# A nanobody against an actinomycete acyl carrier protein

Our target is an acyl carrier protein from Actinomycetes: MSPSPVVRTDAAGIADWLHGRIAAFADLAPDSFTDEARFTDLGFTSVYALVLCGEIEDTFGIEVEPNMIWDYPTVRELAAALAELP

Our starting binder is a nanobody: QVQLVESGGGLVQPGGSLRLSCAASGFGFTVRMMGWYRQAPGKQRELVARFRSTGSTKYADSVKGRFTISGDNAKNTVYLQMNSLKPEDTAVYYCNALVRFLGPPLEVATYWGQGTQVTVSS

This is the structural model for those sequences.
Amino acid sequence: MSPSPVVRTDAAGIADWLHGRIAAFADLAPDSFTDEARFTDLGFTSVYALVLCGEIEDTFGIEVEPNMIWDYPTVRELAAALAELP
Amino acid sequence: QVQLVESGGGLVQPGGSLRLSCAASGFGFTVRMMGWYRQAPGKQRELVARFRSTGSTKYADSVKGRFTISGDNAKNTVYLQMNSLKPEDTAVYYCNALVRFLGPPLEVATYWGQGTQVTVSS
Repeated sequence: MSPSPVVRTDAAGIADWLHGRIAAFADLAPDSFTDEARFTDLGFTSVYALVLCGEIEDTFGIEVEPNMIWDYPTVRELAAALAELP
Repeated sequence: QVQLVESGGGLVQPGGSLRLSCAASGFGFTVRMMGWYRQAPGKQRELVARFRSTGSTKYADSVKGRFTISGDNAKNTVYLQMNSLKPEDTAVYYCNALVRFLGPPLEVATYWGQGTQVTVSS
């Protein structure tokens, strides 16, 4: 049984993970946006928000309400909110 | 270290039933999610069912109505009741668990069992 990669669950670790996933999905260079950029300014659609929620749930093993993406609309804010979940 | 122990596989006739069990053992973690995946020869591994520690579940379309996942959070154990088995359910069934280490550092990781063979044949 090969171990799977560990993923950090503090706010900084989640932010790094989110940044990379968003860059990959939106086909953006990782250094082309900061964690302060609003998702709407990065071209987020409702479809992508649902995909991201699914990836967060699969990676971290938590349930993510779809509104959370819009209630915390930057990488930094979303990561901080996710780090607080049990 | 986290270890997963599966049991309950075997040979069964079409229409029969099996119950799989998987327990996560070790120290220094909580379990957020456990699930069952299967891999038939020549196919990619696919999700069968998963159970979150909150009680929520998800199933592959091909098993809905026939398989039931349940869990016992106190024992870090998940069960898969497989009813109305068909030859196409033949596969190695793998348990997995997504665990959160109590830290520091605060991290999650996914662990896999060794797999248990389920064979449905007339």

The site combines the target's N-terminal loop, Ser4 to Asp10, with a helix end, Glu57 to Phe60, and the following loop, Gly61 to Glu63. The binder's CDR3 runs along the N-terminal loop, while CDR1 and CDR2 face the region around the helix end. Numbering is sequential along each chain, rather than by an antibody scheme.

Every structure and outcome here is computed, not measured. Each step mutates the baseline, the best design so far.

## 1. Positions 54, 106 and 110

Consider arginine in place of the binder's Thr54, methionine in place of Leu106 and valine in place of Thr110. Predicted affinity is neither raised nor lowered. Met106 keeps the backbone hydrogen bonds to target Thr9. Arg54 reaches target Pro86, while position 110 loses its hydrogen bond to target Ser4. These changes may offset one another, and the baseline stays.

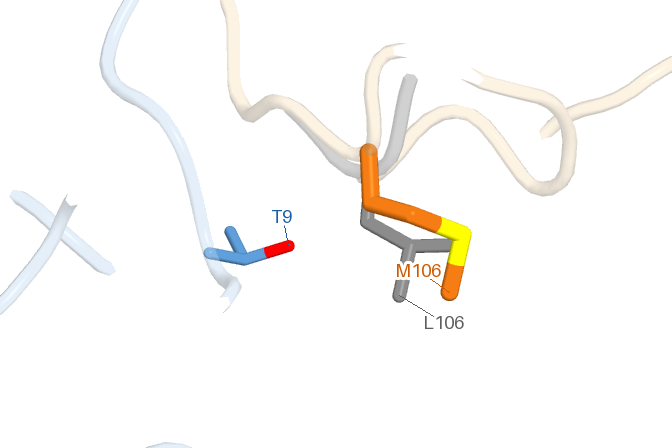
Methionine in place of Leu106 beside Thr9, with the old side chain gray, the new one orange and target residues blue. In every panel, a dashed line is a polar contact in that particular model; the text goes by what most predictions agree on, which may be fewer bonds.

## 2. Positions 98, 109 and 110

With tryptophan in place of Leu98, methionine in place of Ala109 and asparagine in place of Thr110, binding is presumably much reduced. The original residues touch target Phe60 and Gly61, Val6, and Ser4, respectively. The mutant cannot be placed reliably, so crowding is only a guess and no single mutation takes the blame.

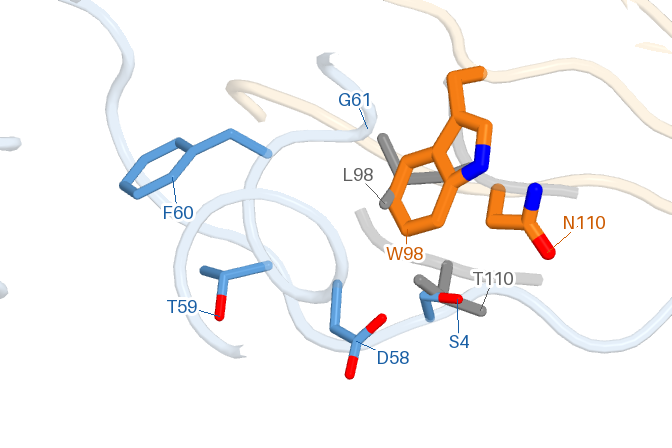
Tryptophan in place of Leu98 and asparagine in place of Thr110, with target Ser4 and Asp58 to Gly61.

## 3. Position 98

Provided phenylalanine stands in place of Leu98, the binder's hold is predicted to loosen. The ring extends leucine's contact with target Phe60 and Gly61 to Asp58 and Thr59, but binder Arg50 loses its salt bridge to Asp58. The extra bulk may disturb its neighbours, so touching more of the target need not help.

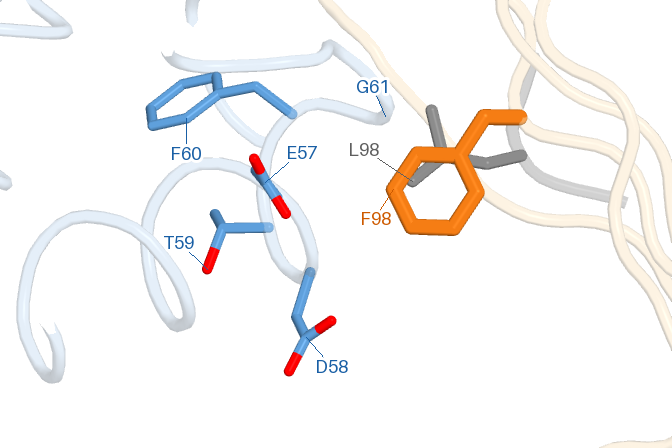
Phenylalanine in place of Leu98, with target Glu57 to Gly61.

## 4. Position 98

For this binder, histidine in place of Leu98 greatly hinders predicted binding. No dependable arrangement of the complex emerges. A polar ring is plausibly a poor substitute for leucine against target Phe60, and we keep leucine.

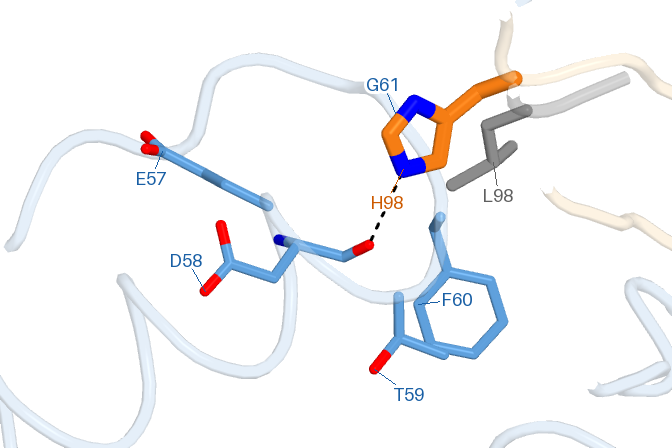
Histidine in place of Leu98, with target Glu57 to Gly61.

## 5. Position 111

Consider histidine in place of Tyr111. Computed affinity is about the same. Neither residue makes lasting contact with the target, which probably explains the indifference, although binder Thr54 picks up a hydrogen bond to target Glu63. The baseline stands.

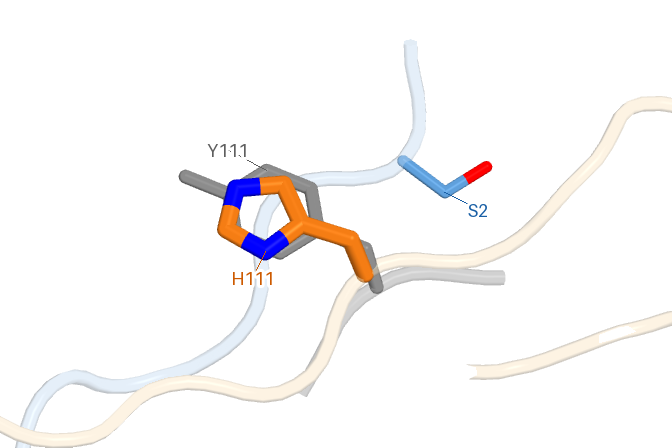
Histidine in place of Tyr111, with target Ser2.

## 6. Position 106

With proline in place of Leu106, binding is presumably enhanced. The backbone hydrogen bonds to target Thr9 survive, the ring meets target Asp10, and neighbouring binder Pro105 settles against target Arg8. Proline restricts the backbone and may hold CDR3 in a suitable shape. This becomes the baseline.

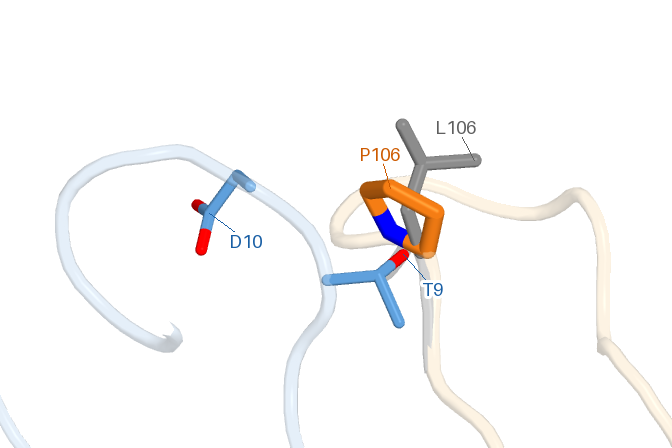
Proline in place of Leu106, with target Thr9 and Asp10.

## 7. Position 98

Provided glycine stands in place of Leu98, the modelled hold loosens sharply. Contact with target Phe60 disappears, and Gly61 is only grazed. Binder Pro106 and Val108 also lose side-chain contact with target Asp10 and Val7. Removing leucine probably leaves a gap and unsettles the loop, so we keep it.

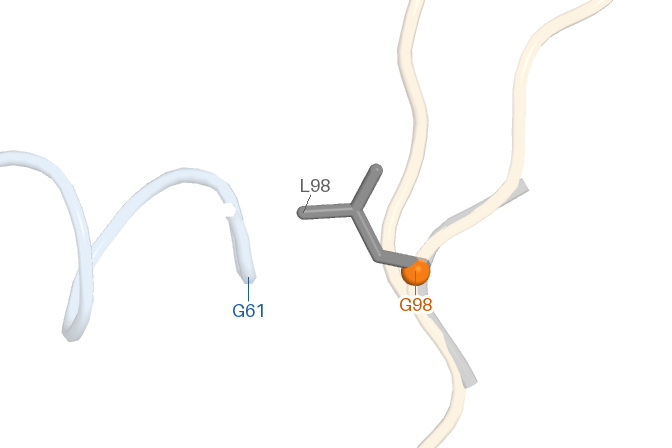
Glycine in place of Leu98 near target Gly61, with the old binder laid onto the new pose.

## 8. Positions 32, 108 and 110

Together, leucine in place of Arg32, leucine in place of Val108 and tryptophan in place of Thr110 greatly hinder predicted binding. In the baseline, Arg32 hydrogen-bonds to the backbone of target Phe60 and Pro86, Val108 rests against Val7, Thr9 and Phe60, and Thr110 bonds to Ser4. The mutant has no trustworthy pose, and we cannot separate the causes.

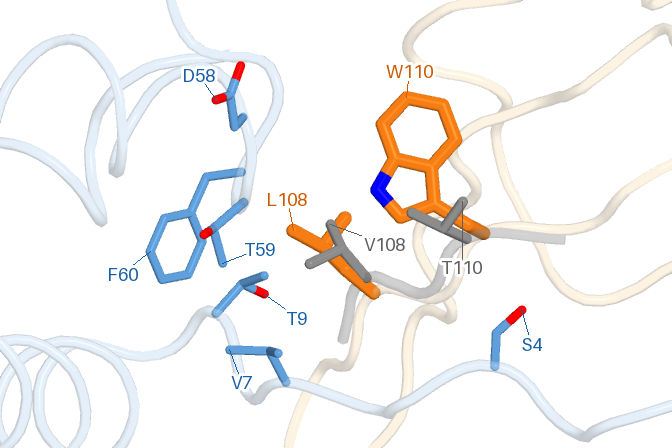
Leucine in place of Val108 and tryptophan in place of Thr110, with target Ser4, Val7, Thr9 and Asp58 to Phe60.

## 9. Position 105

Consider tyrosine in place of Pro105. Predicted affinity is lowered. Proline lies against target Arg8, whereas tyrosine finds no stable partner, and binder Pro106 loses target Asp10. The consecutive prolines seem to shape this turn together, and both stay.

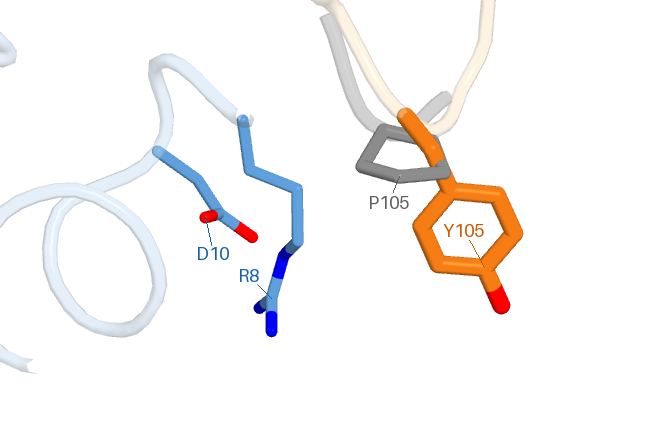
Tyrosine in place of Pro105, with target Arg8 and Asp10.

## 10. Position 107

With valine in place of Glu107, binding is presumably enhanced. Both residues contact target Val6, Val7 and Arg8, so the contact partners alone do not explain the gain. Valine favors an extended backbone and may suit this partly hydrophobic stretch better than a charged side chain. We carry it forward.

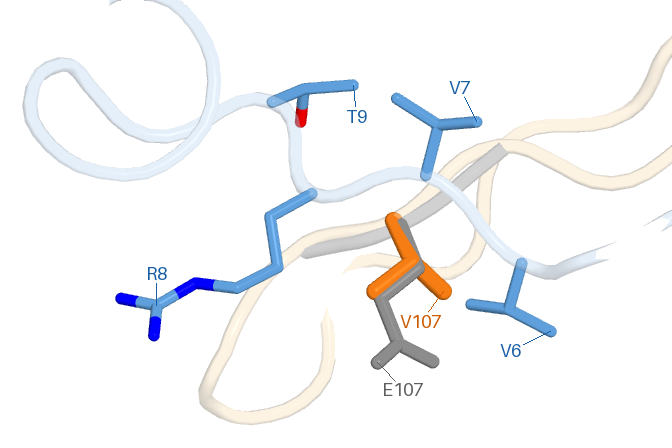
Valine in place of Glu107, with target Val6 to Thr9.

## 11. Positions 33, 52 and 100

Provided we put tyrosine in place of Met33, phenylalanine in place of Arg52 and serine in place of Arg100, the hold is expected to tighten. Where methionine only brushed the target, Tyr33 lies against Asp58 and Gly61 and hydrogen-bonds to the Asp58 backbone. Phe52 gives up arginine's salt bridge to target Glu57 but covers Glu57, Gly61 and Glu63. Position 100 goes from marginal contact to none that persists.

Meanwhile, binder Arg50 forms salt bridges with target Glu57 and Asp58, and binder Lys58 with Glu57. The rings may supply close packing while these neighbours take over the charge pairing. All three mutations enter the baseline and share the credit.

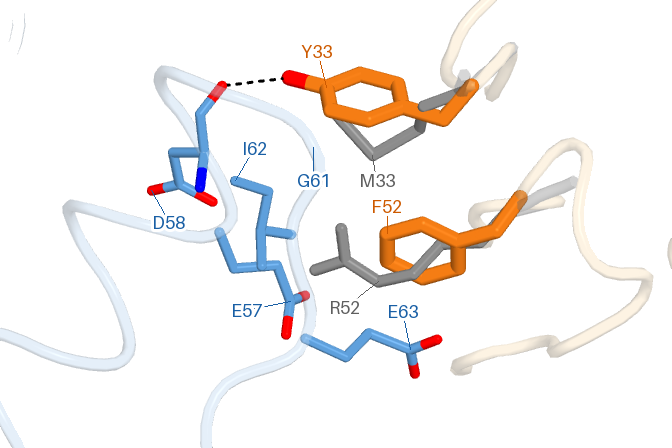
Phenylalanine in place of Arg52 and tyrosine in place of Met33, with target Glu57, Asp58 and Gly61 to Glu63.

## 12. Position 110

For this binder, histidine in place of Thr110 is about neutral for predicted binding. Backbone bonding to target Ser4 persists, and histidine adds a hydrogen bond to the target's Asp58 backbone. That bond may merely repay the cost of displacing water. Threonine stays.

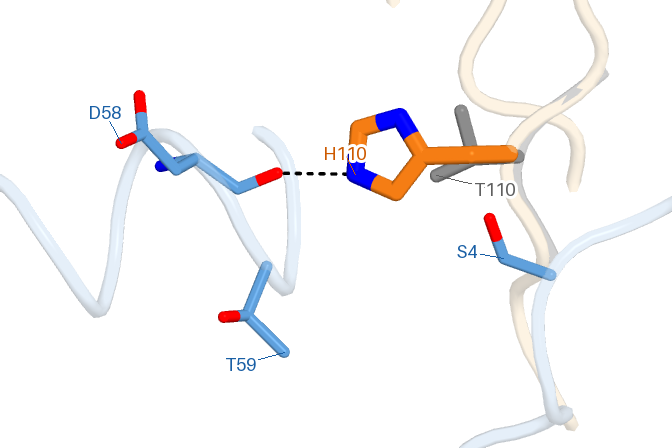
Histidine in place of Thr110, with target Ser4, Asp58 and Thr59.

## 13. Position 108

Consider serine in place of Val108. Computed affinity is greatly lowered. The backbone hydrogen bond to target Val7 remains, but valine's side-chain contact with Val7 and Thr9 is gone. Backbone pairing apparently needs nonpolar packing alongside it here, so we retain valine.

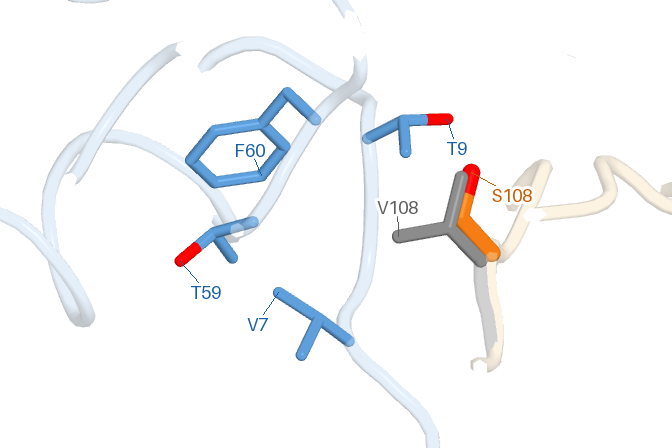
Serine in place of Val108, with target Val7, Thr9, Thr59 and Phe60.

## 14. Position 98

With glutamine in place of Leu98, binding is presumably much reduced. Leucine now rests on target Thr59 and Phe60, and glutamine trades that for hydrogen bonds to the backbone of Asp58 and Thr59. These seem poor compensation for hydrophobic contact. Taken with phenylalanine, histidine and glycine, this suggests a spot that needs leucine's shape as well as its nonpolar character.

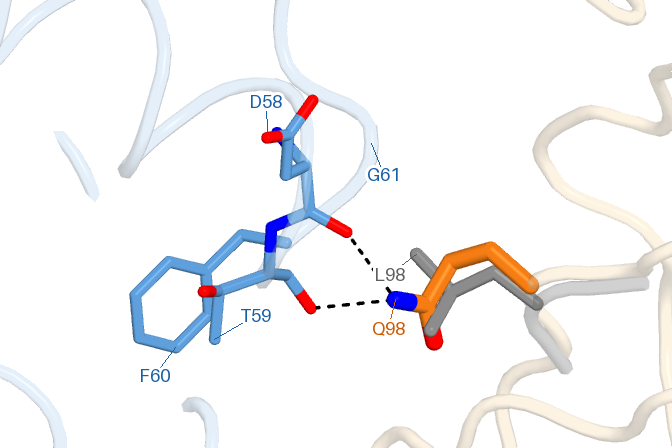
Glutamine in place of Leu98, with target Asp58 to Gly61.

## 15. Position 33

Provided phenylalanine stands in place of Tyr33, the binder's grip is predicted to hold. The ring still covers target Gly61, though the hydrogen bond and contact with Asp58 vanish. The hydroxyl therefore looks dispensable, but with no gain we keep tyrosine.

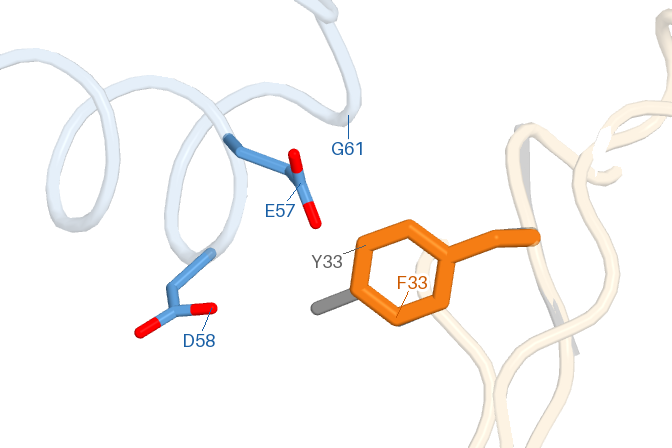
Phenylalanine in place of Tyr33, with target Glu57, Asp58 and Gly61.

## 16. Position 33

For this binder, leucine in place of Tyr33 hinders predicted binding. It loses target Asp58 and only skims Glu57 and Gly61. Since phenylalanine is tolerated, the likely requirement is a flat ring lying over the backbone that glycine leaves exposed.

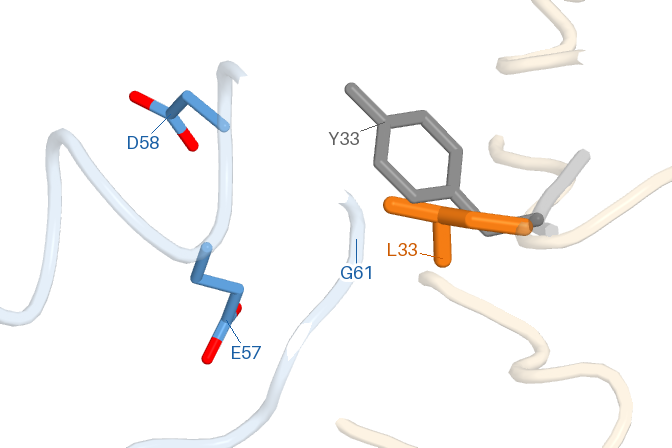
Leucine in place of Tyr33, with target Glu57, Asp58 and Gly61.

## What this target wants

The best design comes from step 11 and is predicted to bind far better than the start, with a confidently modelled interface. It carries Tyr33, Phe52, Ser100, Pro106 and Val107: QVQLVESGGGLVQPGGSLRLSCAASGFGFTVRYMGWYRQAPGKQRELVARFFSTGSTKYADSVKGRFTISGDNAKNTVYLQMNSLKPEDTAVYYCNALVSFLGPPPVVATYWGQGTQVTVSS

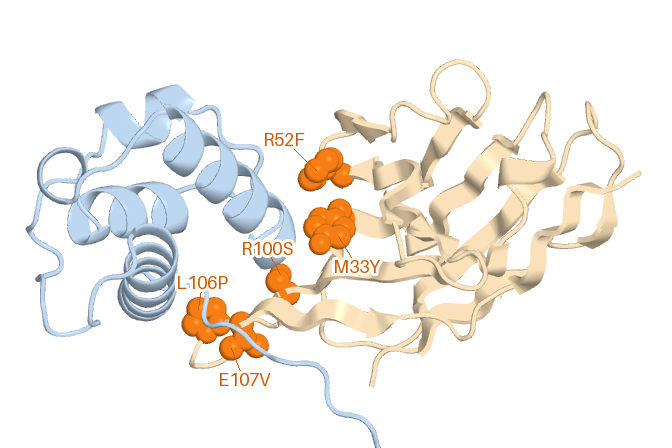
The final complex, with the target pale blue, the binder pale orange and side chains that differ from the start as orange spheres.

Along the target's N-terminal loop, the predictions favor a CDR3 that pairs its backbone with Val7 and Thr9, with prolines at binder positions 105 and 106 and valines at 107 and 108. Against target Thr59 and Phe60, they favor leucine at 98.

Over target Gly61, they favor an aromatic ring at binder position 33. The best design also has Phe52 there, with Arg50 and Lys58 pairing with the acidic helix end and Arg32 bonding to the Phe60 backbone, though none of these is tested alone. Positions 110 and 111 tolerate histidine without benefit.

The predictions argue against rings, polar residues or glycine at 98, serine at 108, tyrosine at 105 and leucine at 33. Above all, they discourage trading snug nonpolar contact for extra hydrogen bonds.